Designing an antibody Fv against a Geobacillus spore protein

The target is small, acid-soluble spore protein I from Geobacillus kaustophilus. The site is a mostly helical surface, where a stretch rich in acidic and polar side chains leads into a short loop flanked by basic ones.

Target sequence (possibly one domain of the protein): MDLNLREAIMHNVANNTKEQLEHTIEDAIQRGEEKYLPGLGVLFEAIWTHANEQQKDMMLTTLEQAVKQ

Starting antibody Fv: VH: QVQLVQSGAEVKKPGASVKVSCKASGYTFTSHAINWVRQAPGQGLEWMGWIYPDDGDTNYAQKVQGRVTMTADTSTSTAYMDLRSLRSDDTAVYYCARLLSPAELPRVSVWGQGTTVTVSS VL: DIVMTQTPLSLSVTPGQPASISCKSSQSLLKRNSYSSLYWYLQKPGQPPQLLIYKTSNRASGVPDRFSGSGSGTDFTLKISRVEAEDVGIYYCMQQQIRTNTFGQGTKVEIK

This is the structural model for those sequences.
Amino acid sequence: MDLNLREAIMHNVANNTKEQLEHTIEDAIQRGEEKYLPGLGVLFEAIWTHANEQQKDMMLTTLEQAVKQ
Amino acid sequence: QVQLVQSGAEVKKPGASVKVSCKASGYTFTSHAINWVRQAPGQGLEWMGWIYPDDGDTNYAQKVQGRVTMTADTSTSTAYMDLRSLRSDDTAVYYCARLLSPAELPRVSVWGQGTTVTVSS
Amino acid sequence: DIVMTQTPLSLSVTPGQPASISCKSSQSLLKRNSYSSLYWYLQKPGQPPQLLIYKTSNRASGVPDRFSGSGSGTDFTLKISRVEAEDVGIYYCMQQQIRTNTFGQGTKVEIK
Repeated sequence: MDLNLREAIMHNVANNTKEQLEHTIEDAIQRGEEKYLPGLGVLFEAIWTHANEQQKDMMLTTLEQAVKQ
Repeated sequence: QVQLVQSGAEVKKPGASVKVSCKASGYTFTSHAINWVRQAPGQGLEWMGWIYPDDGDTNYAQKVQGRVTMTADTSTSTAYMDLRSLRSDDTAVYYCARLLSPAELPRVSVWGQGTTVTVSS
Repeated sequence: DIVMTQTPLSLSVTPGQPASISCKSSQSLLKRNSYSSLYWYLQKPGQPPQLLIYKTSNRASGVPDRFSGSGSGTDFTLKISRVEAEDVGIYYCMQQQIRTNTFGQGTKVEIK
């Protein structure tokens, strides 16, 4: 019954515009509850698996800086 | 057109409670937080808290923690701010607002017209 | 809780001249495990506040390009390249953090 978390998250955002996706991400972050972390993880996985090598490098550079703080 | 329309002015005595309403229209009520912000006469803006209407999640500013309850009724698209144990320094204009809408077009904040609450003996 | 400190608290400007308002956070916005964004609002006389700048430097819809925001970490600035009579009011910075929002104390801008 851990099945479908990826499917549920992706289904809930399937018709979202770029602006609606930004809103969803920003709201999840602002709410700050642990229950929103899996959804953010699924969205990051979607970004990562569809990104090209240049996009991945940029994300990694940003992430490296963020974790040093 | 996105609108937030607030209930009318209130005059209260110290120790009473006040409940201000904020009716939303022109957007999906459950998709955005409602923030409450107050402004005492001649003073700056003070954030009081927010509510996410979809699940009722709230967070309150430390200064009003314990005295405030924010609720939302999704069937009427209305948010409420209940402030208890009123003191004279709670005299202010109370706003409900969508403070941030960076992901929506047009990129604007939306504020209610304000509700004046006067606390006097 | 963070404190947002604005300077100056009051500013009297000759029309057509530039103006600059500083907003300083008591904590860096770039700390690990923190999220924050910096916003600017204008409250014109007798009106509710309106959004001017979101995410440090992005102008809200309908905001003239004479308004610009900049900054990072703890130090943020709103600049008006040429102040006009319609720019009179109180300017607030606001810090959005995880679960909280915090306003600066405001800067009143008047025309000389």

Residues are numbered sequentially along each chain, and the antibody's are marked heavy or light. Every structure and every effect on binding here is computed, not measured.

In the starting model, heavy D54 and D55 form salt bridges with target R31, and light K55 pairs with target E22 and E26. The light CDR3 loop hydrogen-bonds to target Q30, while heavy A103 rests against target E19, E22 and H23. Each mutant is built from the best design so far, the working design, and compared with it.

1. Q: What does heavy L100Y with light K31Q/K55R do? A: Predicted binding is about the same, so the starting design stays. Light R55 keeps the lysine's salt bridge to target E22 but not to E26, heavy Y100 only grazes target E22, and light Q31 loses a faint contact with target Q69. New salt bridges from heavy R107 to target E19 and E22 may offset the losses.

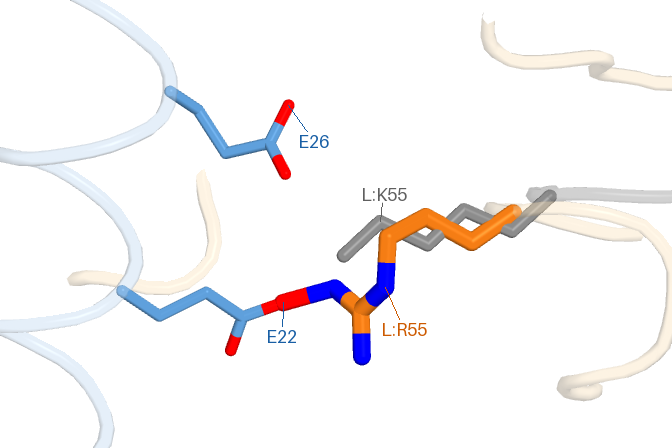
Light K55R beside target E22 and E26, with the old side chain gray, the new one orange and target residues blue. Throughout, dashed lines are the polar contacts of just the one model drawn; the discussion ignores those that don't recur across predictions.

2. Q: How does heavy P102S/A103S with light Q97P fare? A: The calculation has no real preference, and the mutant is set aside. Heavy S103 adds hydrogen bonds to target E22 and the E19 backbone, while heavy S102 makes no lasting contact. Light P97 and its neighbor Q96 both lose hydrogen bonds to target Q30, so the changes may cancel.

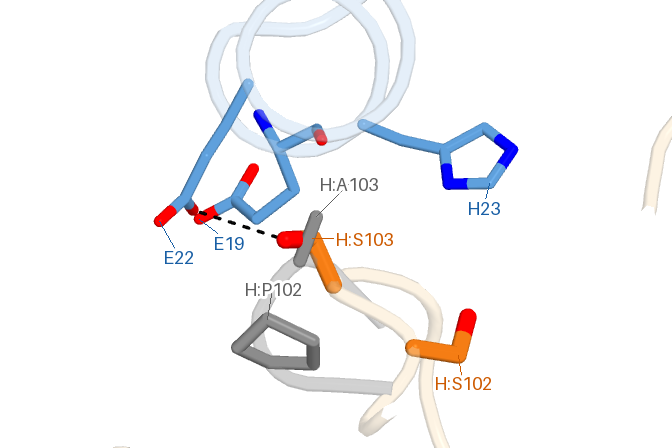
Heavy P102S/A103S with target E19, E22 and H23.

3. Q: What happens with light Q96R/I98R? A: The modelled interaction gets slightly stronger, and this becomes the working design. Light Q96 touched only target Q30. The longer, positive arginine keeps that hydrogen bond and adds salt bridges to target E26 and D27. Light R98 only brushes the target, as isoleucine did, making light R96 the likelier contributor, though the two are not tested separately.

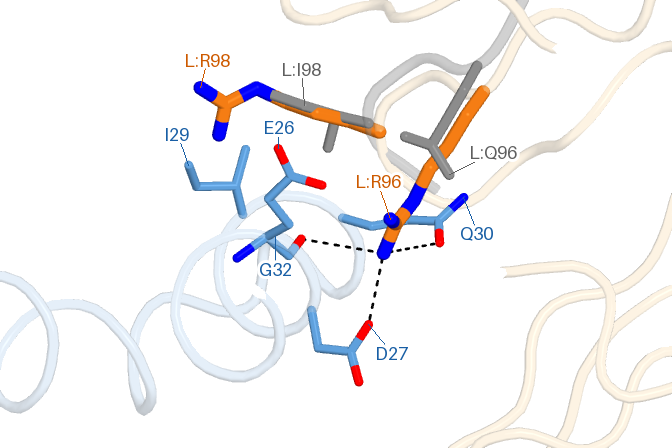
Light Q96R/I98R with target E26, D27, I29, Q30 and G32.

4. Q: What about heavy D54S with light Y35F/Q97M? A: This mutant is predicted to bind far worse. Previously, heavy D54 paired with target R31, light Y35 lay against target I29, and light Q97 made a backbone hydrogen bond to target Q30. The mutant cannot be placed reliably, so the missing charge is only one possible cause.

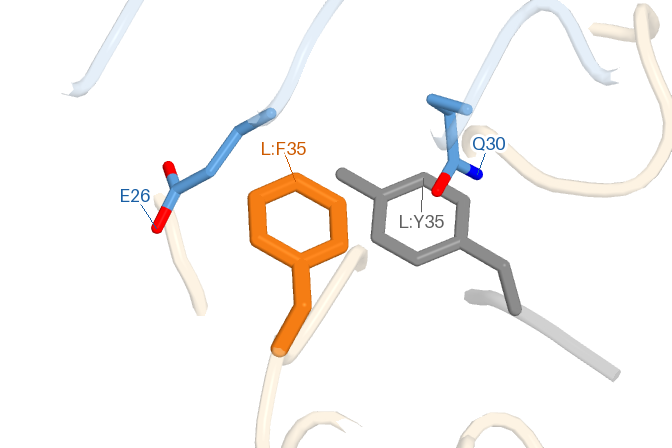
Light Y35F near target E26 and Q30, with the old binder laid onto the new pose.

5. Q: Does heavy D57E/L105P with light R96Q change anything? A: Predicted binding hardly moves, and the working design stays. Restoring light Q96 removes the salt bridges to target E26 and D27. The longer heavy E57 reaches target R31 and Y36, which may compensate, although it remains near the like-charged target E33. Heavy P105 just skims target E19.

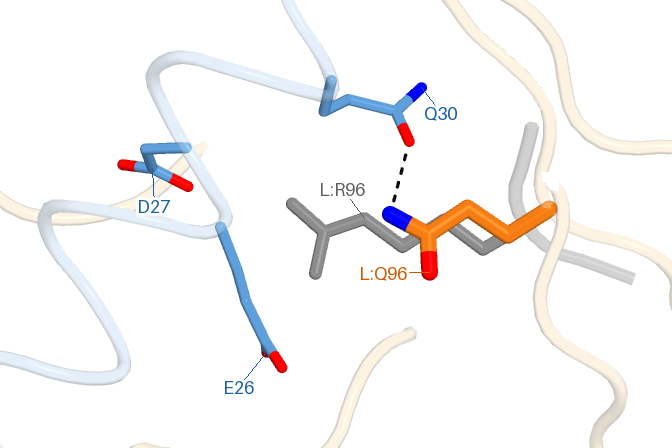
Light R96Q with target E26, D27 and Q30.

6. Q: What comes of heavy D57G with light S34G? A: The modelled interaction is essentially unchanged, so neither is kept. Heavy G57 removes an acid from beside target E33, but heavy D55 now sits near that residue and light R99 loses its salt bridge to it, perhaps cancelling any relief. Light position 34 has no stable contact either way.

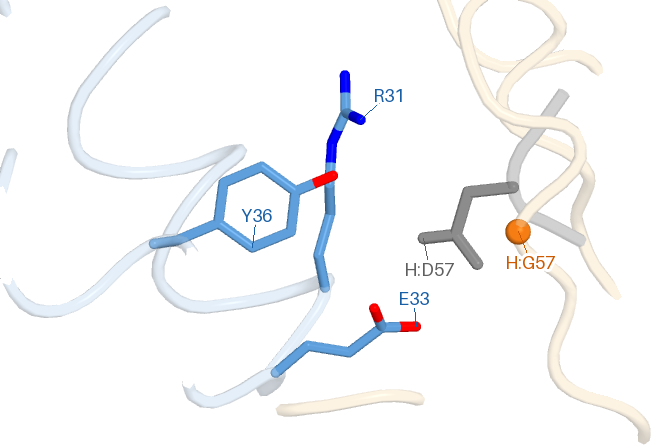
Heavy D57G with target R31, E33 and Y36.

7. Q: How does heavy R107K with light R32M/R99H do? A: It is disfavored by the calculation. Light R99 had hydrogen-bonded to the backbone of target Q30 and R31 and paired with target E33. Light R32 had held the target V67 backbone, and heavy R107 touched target E19. Losing positive charge near an acidic surface could hurt, but the new pose is too uncertain to tell.

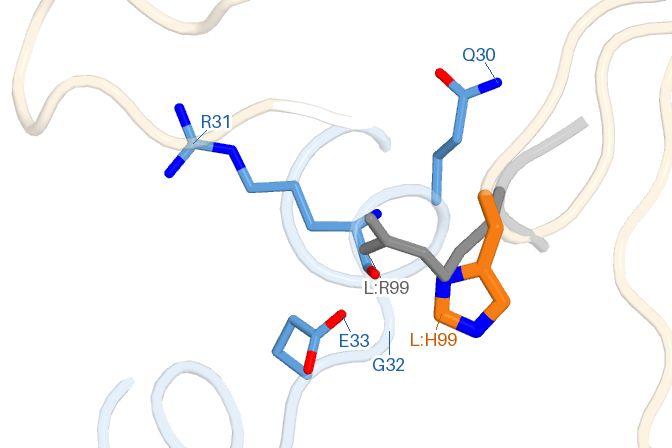
Light R99H with target Q30, R31, G32 and E33.

8. Q: What is the effect of light R32T/Q97E? A: The modelled interaction gets weaker. The original residues hydrogen-bonded to target V67 and Q30, respectively, and no dependable pose shows what their replacements do. Both make the light chain more negative, which may suit the target's acidic helix poorly.

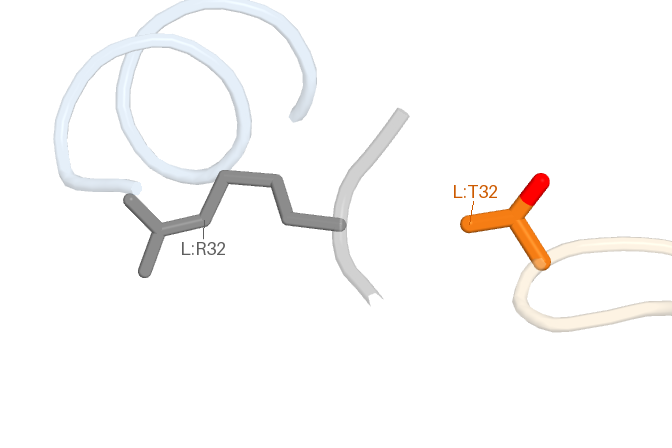
Light R32T, with the old binder laid onto the new pose and no target residue close enough to draw.

9. Q: What does heavy L100Y/S101T with light K55R do? A: It is predicted to bind far better and becomes the working design. Heavy Y100 hydrogen-bonds to target Q30, where leucine had no lasting contact, and light Y35 now leans on that glutamine too. Heavy T101 grazes target E22 and H23, while light R55 keeps only the bridge to target E22. Mutant 1 shared two of these replacements without benefit, so the gain seems to depend on context: heavy T101, light R96/R98 or retaining light K31.

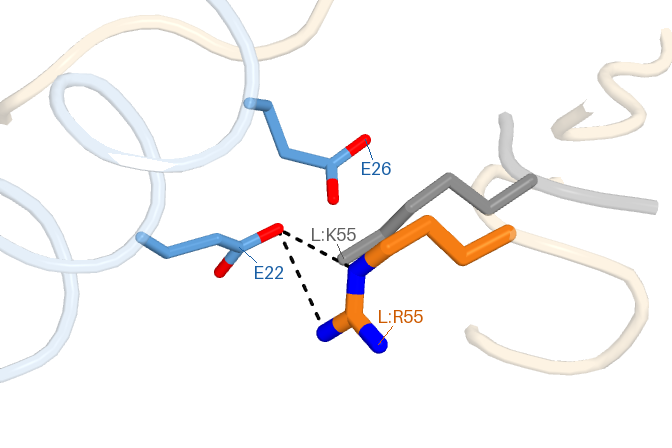
Light K55R with target E22 and E26.

10. Q: What about heavy E104D/L105P? A: The calculation rates it about level, and it is not carried forward. Heavy D104 gains a hydrogen bond to target Q20, while heavy P105 gives up leucine's contact with target E19. Heavy Y100 switches its hydrogen bond from target Q30 to E22. This looks like an even exchange.

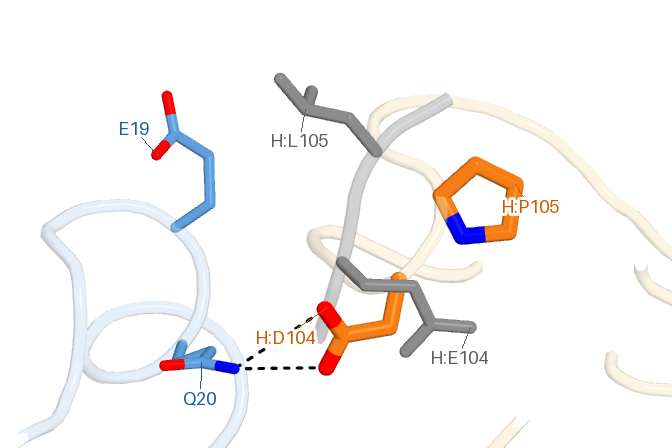
Heavy E104D/L105P with target E19 and Q20.

11. Q: How does heavy A103K with light R99E fare? A: Predicted binding is worse. Heavy K103 still touches target H23 but loses alanine's contact with target Q20. Light E99 keeps the backbone hydrogen bond to target Q30 but loses the one to target R31. Reversing a charge near target E33 may cost something, as may a bulky lysine against the helix.

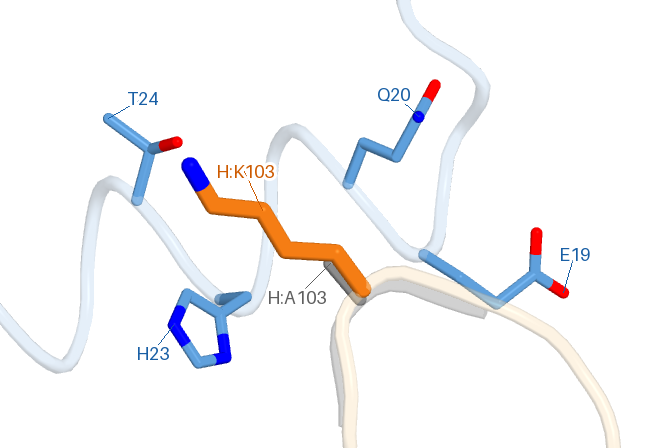
Heavy A103K with target E19, Q20, H23 and T24.

12. Q: What happens with heavy D57G/E104D/S109A? A: Modelled binding stays about where it was, as does the working design. Heavy D57 was both paired with target R31 and close to target E33, so glycine probably removes an attraction and a repulsion together. Heavy D104 scarcely reaches target Q20, and heavy position 109 stays out of contact.

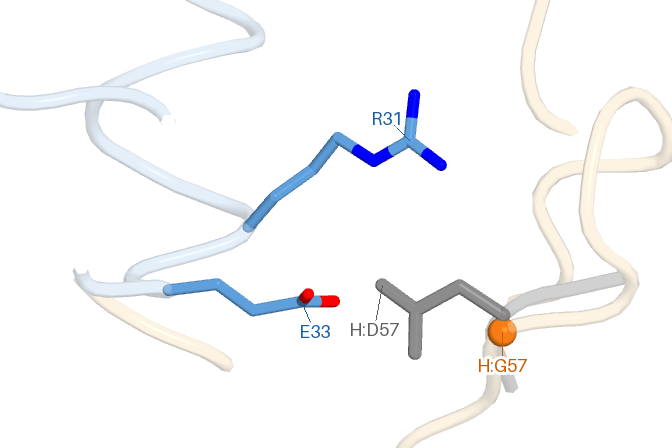
Heavy D57G with target R31 and E33.

13. Q: What does heavy E104D/L105P do alongside light S37T? A: The calculation shows little difference, and the mutant is set aside. As in mutant 10, heavy D104 gains a hydrogen bond to target Q20 while heavy P105 leaves target E19. Light T37 loses serine's marginal contact with target E26, apparently at little cost.

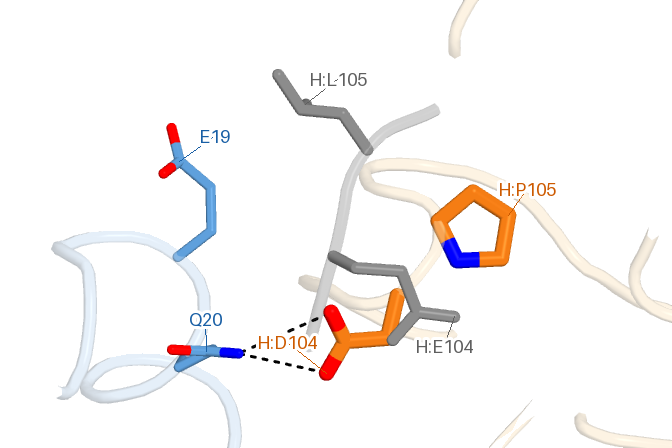
Heavy E104D/L105P beside target E19 and Q20.

14. Q: What comes of heavy P102S/E104D with light S37T? A: It is slightly favored by the calculation and becomes the working design. Neither heavy replacement holds a stable contact, and light T37 brushes target E26 much as serine did. Light R55 settles against target E26 as light R96 loses its salt bridge there. These contacts do not explain the small gain.

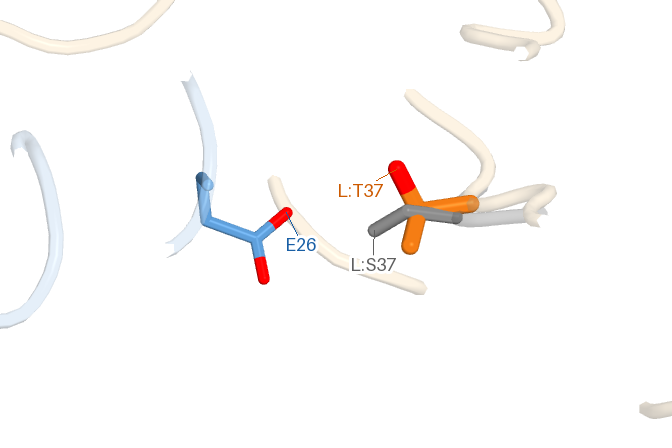
Light S37T with target E26.

15. Q: How does heavy T101S with light R32N do? A: It is predicted to bind about equally well and is not kept. Light N32 loses the arginine's contacts with target V67 and Q69, while heavy S101 turns a glancing contact with target E22 into a hydrogen bond. The hold on the target's C-terminal end therefore seems replaceable.

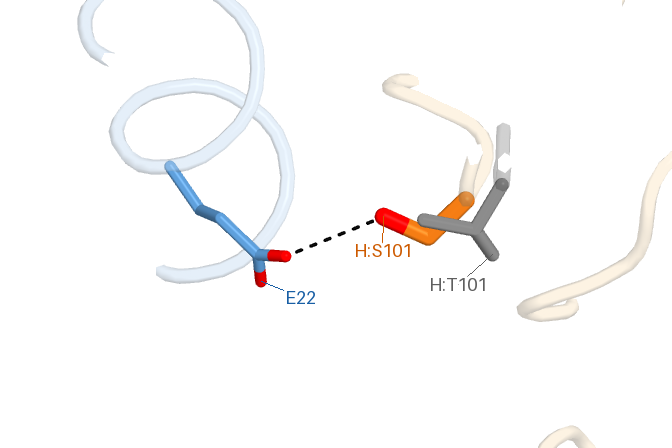
Heavy T101S with target E22.

16. Q: What is the effect of heavy A103S with light Y35F/R96A? A: The modelled interaction weakens. Light A96 is too short to keep arginine's salt bridge to target D27 or its hydrogen bond to target Q30. Light F35 preserves the ring's packing but lacks the hydroxyl that bonded to target E26. Heavy S103 stays against the helix but loses a backbone hydrogen bond to target Q20. Any of these polar losses could contribute.

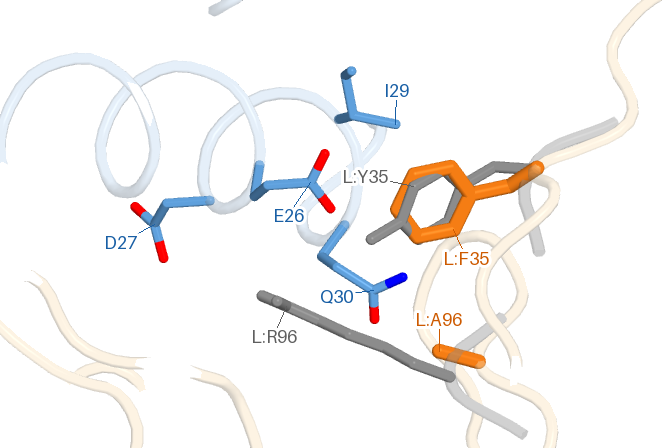
Light Y35F/R96A with target E26, D27, I29 and Q30.

17. Q: What about heavy Y52D with light L30T/Y35K? A: The calculation strongly disfavors it. Heavy Y52 had lain against target D27 and R31, and light Y35 against target E26, I29 and Q30, each hydrogen-bonding to the acid. Light L30 had only grazed target Q69. No trustworthy pose emerges, but losing both rings and putting an acid near target D27 are plausible causes.

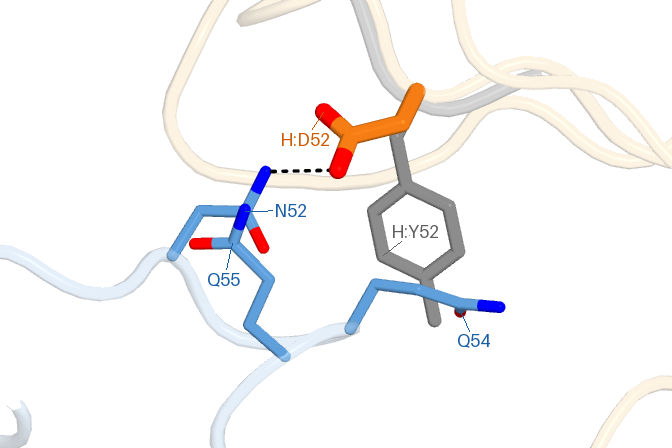
Heavy Y52D near target N52, Q54 and Q55, with the old binder laid onto the new pose.

18. Q: What happens with heavy D57K/R107H and light L30Q? A: The mutant is predicted to bind worse. Heavy K57 pairs with target E33 instead of R31, and heavy D55 loses its bridge to target K35. Heavy H107 hydrogen-bonds to target E19 but lacks arginine's bridge to target E22, and light Q30 loses a faint contact with target Q69. The broken charge pairs may outweigh the new one.

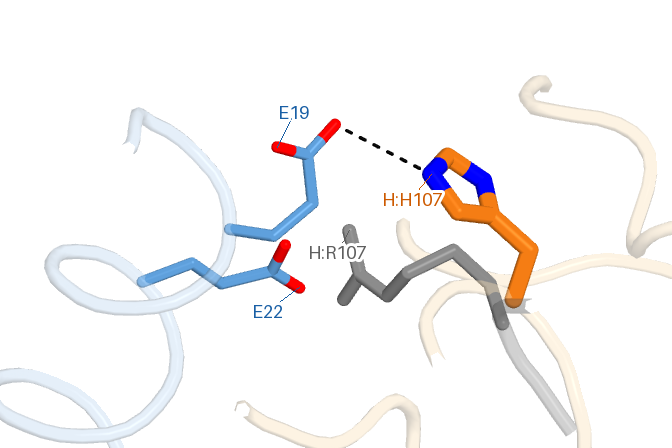
Heavy R107H with target E19 and E22.

19. Q: How does heavy D54S with light Y35F/R96K fare? A: Modelled binding gets weaker. Heavy S54 cannot form aspartate's salt bridge to target R31, and light F35 retains only the contact with target I29. Light K96 pairs with target E26 instead of D27 and loses the hydrogen bond to target Q30. Each replacement gives something up, so none can be singled out.

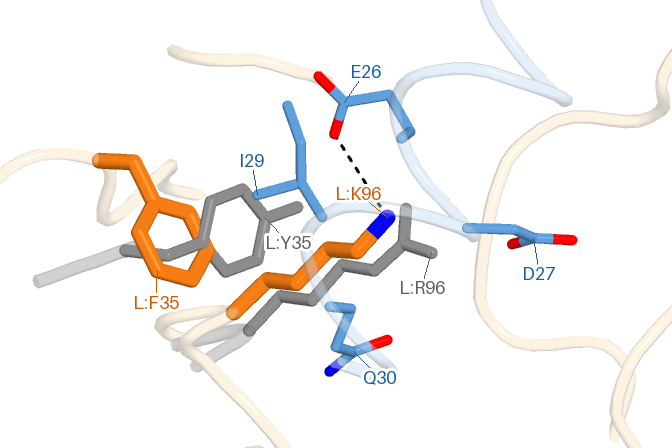
Light Y35F/R96K with target E26, D27, I29 and Q30.

The best design overall is mutant 14, carrying heavy L100Y/S101T/P102S/E104D and light S37T/K55R/Q96R/I98R. It is predicted to bind far better than the start, with moderate confidence in the modelled interface.

Final sequence: VH: QVQLVQSGAEVKKPGASVKVSCKASGYTFTSHAINWVRQAPGQGLEWMGWIYPDDGDTNYAQKVQGRVTMTADTSTSTAYMDLRSLRSDDTAVYYCARLYTSADLPRVSVWGQGTTVTVSS VL: DIVMTQTPLSLSVTPGQPASISCKSSQSLLKRNSYSTLYWYLQKPGQPPQLLIYRTSNRASGVPDRFSGSGSGTDFTLKISRVEAEDVGIYYCMQRQRRTNTFGQGTKVEIK

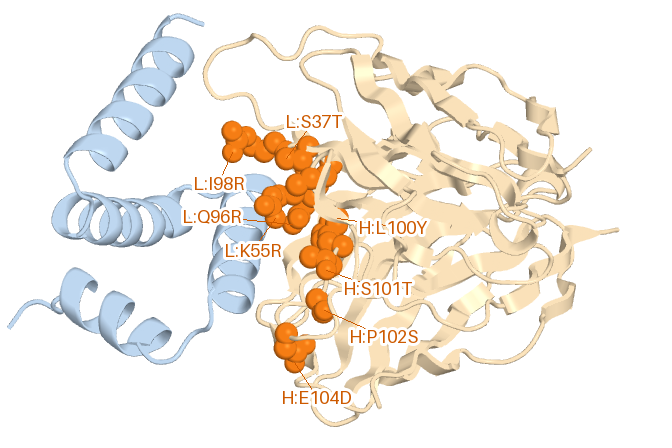
The final complex, with the target pale blue, the binder pale orange and side chains that differ from the start as orange spheres.

For this target, the predictions favor surrounding Q30 with hydrogen-bond partners, here heavy Y100, light R96 and the light CDR3 backbone. They also favor tyrosines at heavy 52 and light 35, which lie against the helix while hydrogen-bonding to target D27 and E26, respectively.

The favored charges follow the surface. Arginines at heavy 107 and light 55 meet target E22, and those at light 96 and 99 meet target D27 and E33. Aspartates at heavy 54 and 55 face the basic patch of target R31 and K35. A small residue seems to fit heavy 103, close against target Q20 and H23, while heavy 57 tolerates an acid or glycine.

The replacements to avoid are those that take away either tyrosine, the acid at heavy 54 or the arginines at light 99 and heavy 107, and those that put lysine at heavy 57 or 103. Every mutant with such a change is predicted to bind worse, though each carries other replacements too, so the individual costs remain inferences.